# Fitting an antibody to the helices and loops of an ArsR-type protein

A surface of short helices and loops poses a mixed chemical problem: exposed backbone groups and polar side chains need partners when they lose water, while the hydrocarbon between them invites burial. The target here was an HTH arsR-type domain-containing protein from Pseudomonadota, and the binder was an antibody Fv.

Target sequence: MSTANVDQALLKQLQALSNANRLQIMAWILQPREHFEAQIDGDLVDDGVCVGRIVDKIGLSQPTVTAHMKVLADAGLVTSKKIKNWVFYKPVRAELQRFRALINTLPIDQADAN

Starting design: VH: DVQLQESGPSLVKPSQTLSLTCSVTGDSIIDEFWSWIRKFPGNRLEYMGYVGDFPLDFYNPSLKSRISITRDTSKNQYYLDLNSVTTEDTATYYCANDKGDYWGQGTLVTVSA VL: DIVLTQSPATLSVTPGNSVSLSCRASQSISRNLHWYQQKSHESPRLLIKYASKLESGIPSRFRGRGRGTRFRLSINSVETEDFGMYFCQQGYQNPLTFGGGTKLEIK

This is the structural model for those sequences.
């Protein structure tokens, strides 16, 4: 098999996660009740985490957080929803499960493969 | 103990390109957004733009496409290029991170014939 | 662009007295307002993020408050090291913008 078998969706997701801030944001929004206080407009799990909560926690400017979230969204790892005037972000758990499964196809247990 | 240090010319002639380097020590630039800010005579501060990873950059529209901010992660440096300068571009130029907790000392650039 | 208007432009104070500096935004920026101090011949120093979060190493006599369009920086019992320029900066929307500054000087 040639190196042309690289899954392009996997590659895009690796590129999206190859940044400490984006990885940190993903870790937080995957367990939003552990990292964020309850929200008035929108449920942390059902609706997602408000962009303002992410900005406050990570310490970056709001345009910088929005740029990071767009990279994650373009890779299919998050979705957004608008409630009133606020944007909320959810992880796409099915895509993260698929990402993990694809990583598990690496033959790391075959030390003596010829 | 992250430190930022601006370097480049202190005098530039009108119509030339102003080129500055920010050297970062104590941490890698790869994960953060890195900005240029300038302070004009009279204490007015202007946010010029930033560079991030991938194609994540921003340039202040007031600079009308004269600006380019780039980075070289192997040298742990990022750069400002400002084309077609005039005397109105005379300012102290600072590099800083997006969080705003690390700034260089600033470098005065004078644009004069 | 979001305009930040600082007042007063200059504030004269005797050390030991308390002061308050204002920053007004041309539109709501929620709590996305930061305060910097800049002394002569130094770089800006971040004091407060997100209206009220004191940065590590900043004395507790500095206090920020506000939300929406109106923000204040208070300094309780001004010390001689506090004299210099104070800038507010919004982090809500590109381009990021700074206020015109307030000069804090000895009376």
């Amino acid at each position: 098999m040639s190196t042309a078998n690289v899954d392009q969706a996997l590659l895009k997701q690796l590129q999206a996660l190859s940044n400490a801030n984006r990885l940190q944001i993903m870790a937080w929004i995957l367990q939003p009740r552990e990292h964020f206080e309850a929200q008035i407009d929108g449920d942390l799990v059902d609706d997602g985490v408000c962009v303002g909560r992410i900005v406050d926690k990570i310490g970056l400017s709001q345009p910088t957080v929005t740029a990071h979230m767009k990279v994650l969204a373009d890779a299919g790892l998050v979705t957004s929803k608008k409630i009133k005037n606020w944007v909320f972000y959810k992880p796409v758990r099915a895509e993260l499960q698929r990402f993990r499964a694809l990583i598990n196809t690496l033959p790391i247990d075959q030390a003596d493969a010829n | 103990d992250v430190q930022l240090q601006e370097s480049g010319p202190s005098l530039v002639k009108p119509s030339q390109t102003l080129s500055l380097t920010c050297s970062v020590t104590g941490d890698s630039i790869i994960d953060e957004f890195w900005s240029w800010i300038r302070k004009f005579p009279g204490n007015r501060l202007e946010y010029m733009g930033y560079v991030g990873d991938f194609p994540l950059d921003f340039y202040n529209p007031s600079l009308k496409s004269r600006i380019s901010i780039t980075r070289d992660t192997s040298k742990n440096q990022y750069y400002l290029d400002l084309n077609s300068v005039t005397t109105e571009d005379t300012a102290t130029y600072y590099c800083a991170n997006d969080k705003g907790d690390y700034w260089g000392q600033g470098t005065l650039v004078t644009v004069s014939a | 662009d979001i305009v930040l208007t600082q007042s007063p432009a200059t504030l004269s104070v005797t050390p030991g007295n308390s002061v308050s500096l204002s920053c007004r935004a041309s539109q709501s920026i929620s709590r996305n307002l930061h305060w910097y101090q800049q002394k002569s011949h130094e770089s800006p120093r971040l004091l407060i993020k997100y209206a009220s979060k004191l940065e590590s190493g900043i004395p507790s006599r500095f206090r920020g408050r506000g939300r929406g369009t109106r923000f204040r920086l208070s300094i309780n019992s001004v010390e001689t090291e506090d004299f210099g320029m104070y800038f507010c900066q919004q982090g809500y929307q590109n381009p990021l913008t700074f206020g015109g500054g307030t000069k804090l000087e000895i009376k």

All structures and effects described here were predicted by computation, and none was tested experimentally. Antibody residues are marked HC (heavy chain) or LC (light chain) and numbered sequentially along each chain; unmarked residues belong to the target. Each variant was built on, and compared with, the best design so far, called the working design.

## 1. HC D31→V + HC F33→S

Scored against the target, this variant showed a predicted loss in affinity. HC D31 had hydrogen-bonded to N19, A20 and N21, whereas valine merely rested against A20. Serine gave up the phenyl ring's contacts with A67 and H68 and only grazed T64. Either change could have been costly, and the starting design was kept.

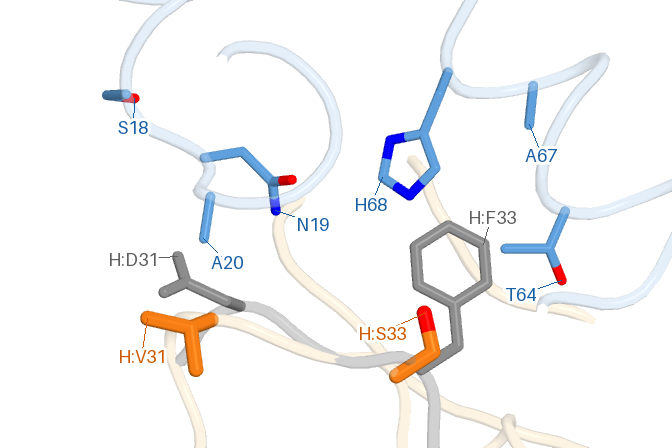
HC D31→V + HC F33→S near N19, A20, T64 and H68, with old side chains gray, new ones orange and target residues blue. The close-ups each come from a single predicted structure, whose polar contacts are dashed; the text goes by what most predictions agree on, which may be fewer bonds.

## 2. HC F33→H + LC Y50→T

The computed consequence for complex formation was a loss. Histidine still met T64 and H68, though not A67. LC Y50 had lain across V55, D56 and G59 and hydrogen-bonded to the backbone of V55 and L60. Threonine, apparently too short to span this patch, reached only D56.

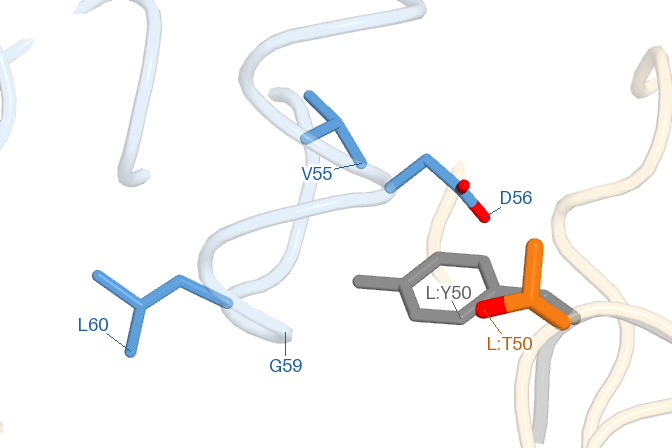
LC Y50→T beside V55, D56, G59 and L60.

## 3. HC K99→R + LC Y92→F

There was reason to expect stronger binding from this pair. Lysine had simply leaned on L60; arginine kept that contact and added hydrogen bonds to N21 and the I58 backbone, as its broad guanidinium group allows. LC F92 met Q62 just as tyrosine had. The arginine was the likelier contributor, and both swaps entered the working design.

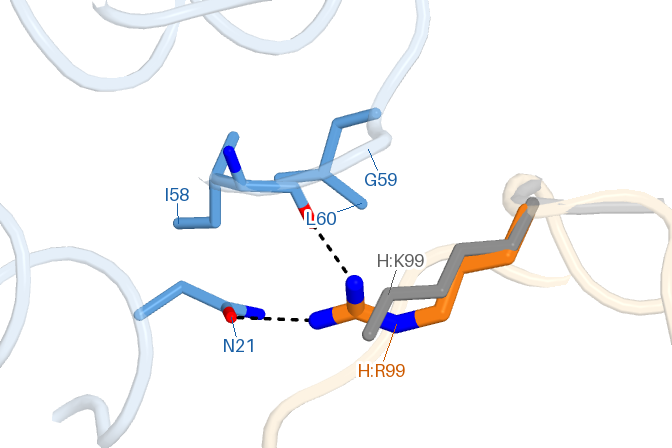
HC K99→R among N21, I58, G59 and L60.

## 4. HC I30→D + LC S30→M + LC N32→T + LC Y50→R

The modelled outcome was a loss of binding. Methionine gained contact with W86, but threonine dropped the hydrogen bond from LC N32 to Q62. Arginine at LC 50 touched only D56, losing V55 and a backbone hydrogen bond, and the salt bridge between LC K53 and D56 disappeared. HC 30 remained marginal to N19.

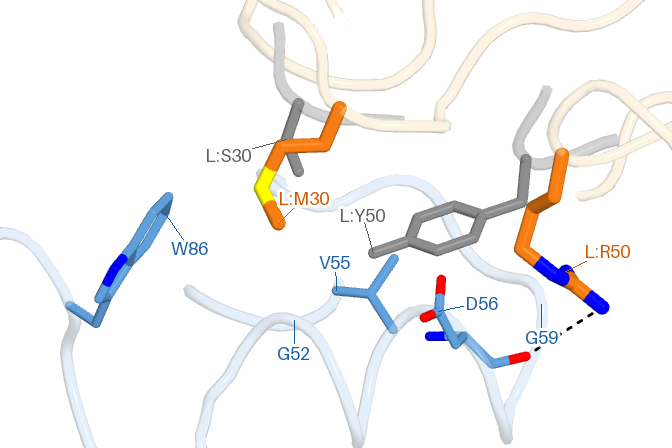
LC Y50→R + LC S30→M with G52, V55, D56 and W86.

## 5. HC L56→E + HC R99→K + LC N32→Y + LC F92→Y

This variant came out with a large predicted loss in affinity. Restoring lysine removed the bonds to N21 and I58. Glutamate withdrew from A67 and V71, nonpolar residues better suited to leucine, and only brushed K70. LC Y32 traded a hydrogen bond for surface contact with V55 and Q62, while LC 92 stayed against Q62.

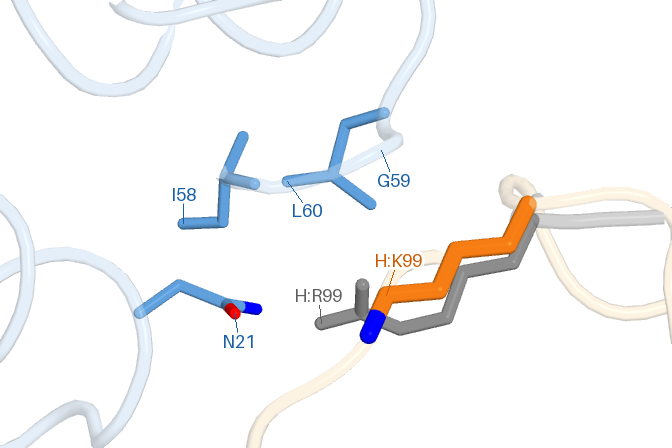
HC R99→K near N21, I58 and L60.

## 6. HC D57→E + LC F92→N

For complex formation, the predicted result was a loss. HC 57 had no lasting target contact in either form. The ring at LC 92 had covered Q62, which the smaller asparagine scarcely reached, suggesting that its broad face mattered. Elsewhere, HC D98 lost its hydrogen bonds to S61.

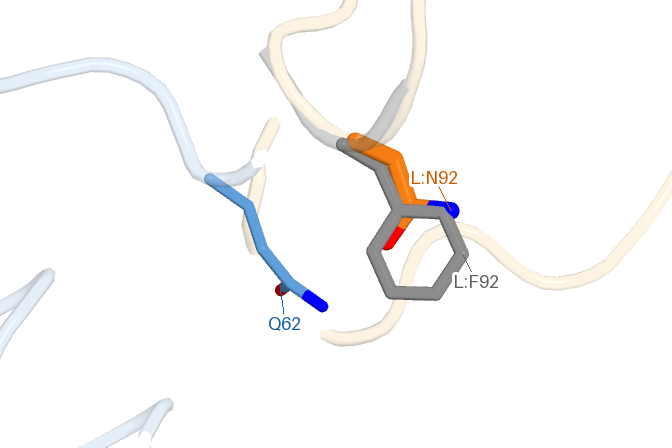
LC F92→N next to Q62.

## 7. HC F54→L + LC K53→R + LC G91→I + LC Q93→K

These swaps were expected to strengthen binding. HC L54 reached V71, which phenylalanine had not consistently done. LC I91 added a side chain against S61 while preserving the backbone-to-backbone hydrogen bond with Q62. LC R53 held the D56 backbone, though without the salt bridge in this model, and LC 93 stayed at the fringe of P63. Added burial may explain the gain; all four swaps were carried forward.

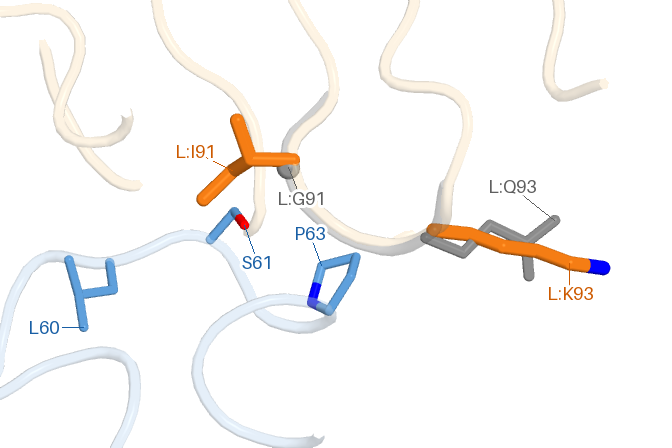
LC G91→I + LC Q93→K around L60, S61 and P63.

## 8. HC D98→V + LC I91→T

The predicted outcome was a severe loss of binding. HC D98 had hydrogen-bonded to S61 and T64, whose hydroxyls are natural partners for a carboxylate. Valine could only sit against T64. Threonine preserved the LC 91 contacts, pointing to the aspartate as the probable cause.

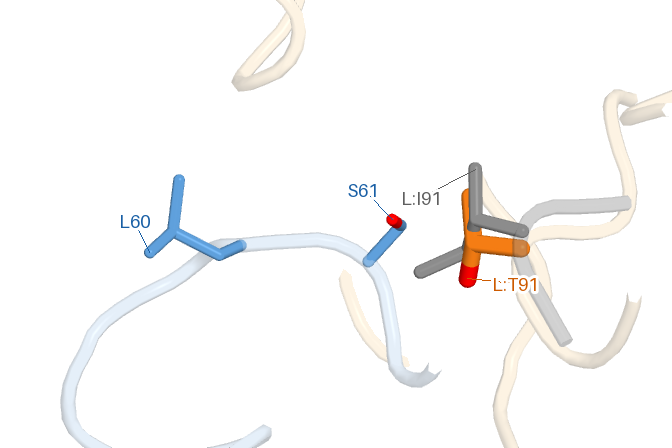
LC I91→T beside L60 and S61.

## 9. HC E32→L + LC I91→S

Against the target, modelled affinity fell sharply. Leucine could not replace the hydrogen bond from HC E32 to N21 and drifted out of contact. Bonds from HC D31 to N19, HC D98 to S61 and HC R99 to N21 also vanished, suggesting an interdependent polar network. Serine retained the LC 91 contacts.

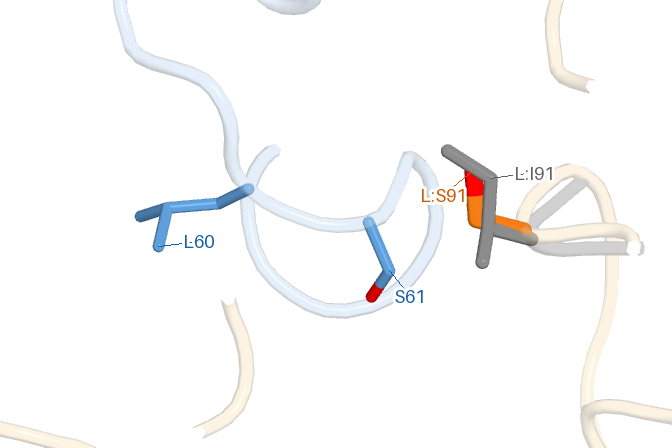
LC I91→S with L60 and S61.

## 10. HC R99→P + LC Y50→W

This pair made no real difference to predicted complex formation. Proline kept only the L60 contact. Tryptophan lost tyrosine's backbone hydrogen bonds but covered V55, G59 and L60. Its larger ring may have offset the missing bonds, although the contacts did not settle this. The working design was unchanged.

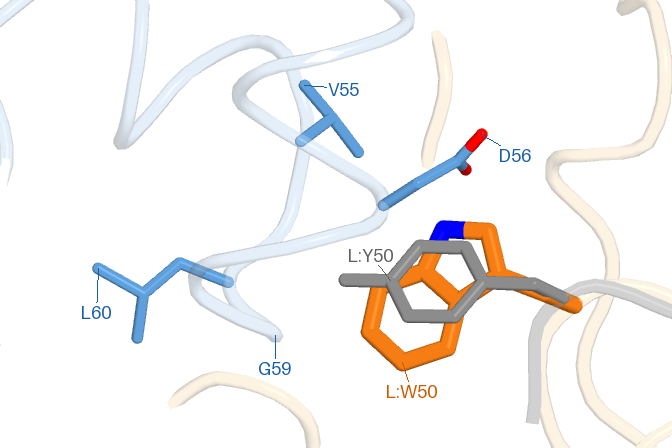
LC Y50→W over V55, D56, G59 and L60.

## 11. HC D31→F + HC D53→V + LC I91→H + LC L96→K

Much weaker binding was expected of this variant. It could not be placed reliably on the target, so its contacts were unknown. The swaps removed aspartates that had engaged N19 and, through a salt bridge from HC D53, R22. They also put a charge where LC L96 had met S61 and P63, and replaced the isoleucine against S61.

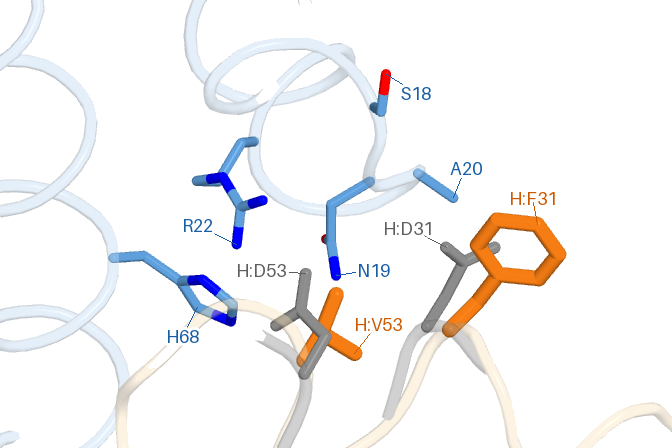
HC D31→F + HC D53→V, laid onto the earlier design's pose, near N19, A20 and R22.

## 12. HC F33→L + HC D98→G

The computed outcome was a large loss of binding. Glycine left S61 and T64 without their carboxylate partner. Leucine at HC 33 touched only T64, while HC L56 shifted toward A67 and H68, and both it and HC L54 left V71.

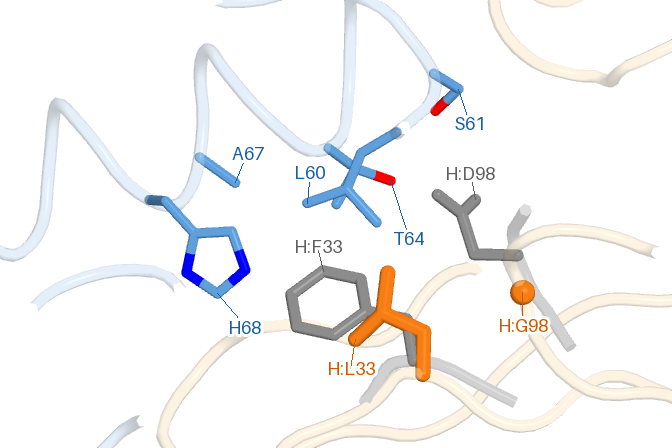
HC F33→L + HC D98→G with S61, T64, A67 and H68.

## 13. HC I30→R + HC F33→V + HC P55→E + HC D57→I

This variant scored a predicted gain in affinity. Isoleucine at HC 30 had only skirted N19; arginine hydrogen-bonded to the side chain and backbone of S18. Valine kept T64, and HC L56 took over A67 and H68. HC E55 met V71, despite lying near the like-charged D74, and HC 57 remained out of contact.

All four swaps joined the working design. A similar retreat at HC 33 had occurred in variant 12, so the missing aspartate was probably the greater problem there.

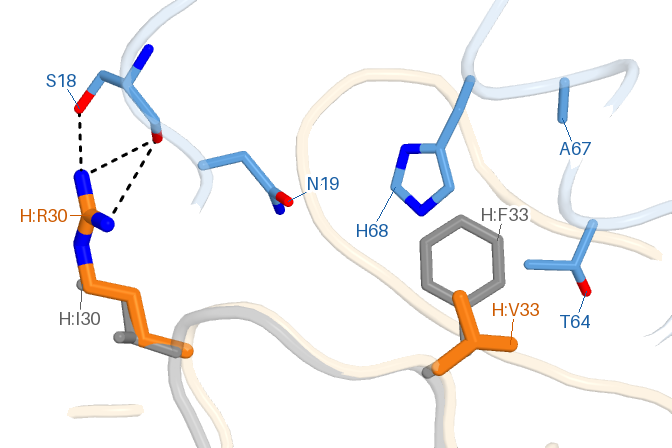
HC F33→V + HC I30→R with S18, N19, T64, A67 and H68.

## 14. HC V33→I + HC D98→S + HC R99→S + LC I91→Q

The consequence for complex formation was a modelled loss. Isoleucine and glutamine kept their predecessors' contacts. The serines, however, hardly reached L60 and G59, abandoning the hydrogen bonds to S61, T64, N21 and I58. Polarity without reach seemed insufficient.

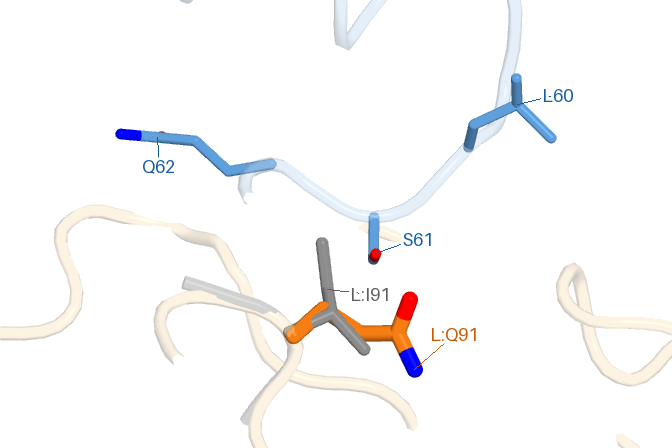
LC I91→Q beside L60, S61 and Q62.

## 15. HC D31→R + HC Y50→Q + HC L54→D + LC F92→L

There was reason to expect far weaker binding. HC R31 retained only a bond from its backbone to N21, and neighbouring HC R30 lost S18. HC D54 left Q15 and V71, LC L92 only skimmed Q62 and P63, and HC 50 remained peripheral. The damage could not be assigned to one swap.

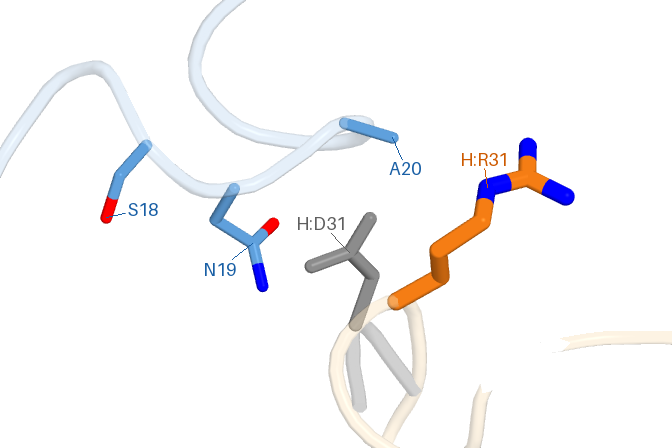
HC D31→R near S18, N19 and A20.

## The final design

Variant 13, which also carried the swaps of variants 3 and 7, was the best overall. It had a confidently modelled interface and was predicted to bind far better than the starting design.

Final design: VH: DVQLQESGPSLVKPSQTLSLTCSVTGDSIRDEVWSWIRKFPGNRLEYMGYVGDLELIFYNPSLKSRISITRDTSKNQYYLDLNSVTTEDTATYYCANDRGDYWGQGTLVTVSA VL: DIVLTQSPATLSVTPGNSVSLSCRASQSISRNLHWYQQKSHESPRLLIKYASRLESGIPSRFRGRGRGTRFRLSINSVETEDFGMYFCQQIFKNPLTFGGGTKLEIK

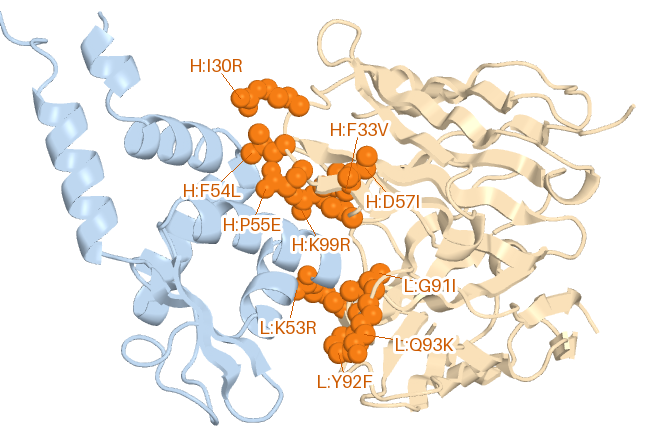
The final complex, with the target pale blue, the binder pale orange and side chains that differ from the start as orange spheres.

## What the target wants from a binder

The predictions favored carboxylates at HC 31, 32 and 53 facing the stretch from N19 to R22, and aspartate at HC 98 for S61 and T64. Arginines at HC 30 and 99 extended this network to S18, N21 and I58, although the latter was dispensable in one variant.

Around these polar contacts, the models favored leucines at HC 54 and 56 along the helix from A67 to V71, a large aromatic at LC 50 over V55 and G59, and a ring at LC 92 against Q62. Isoleucine at LC 91 and leucine at LC 96 covered S61, while HC 33 tolerated valine in the final setting.

The predictions argued against replacing those carboxylates, putting acids in place of the HC leucines, or removing the rings at LC 50 and 92. Because swaps always came in groups, these preferences remain inferences.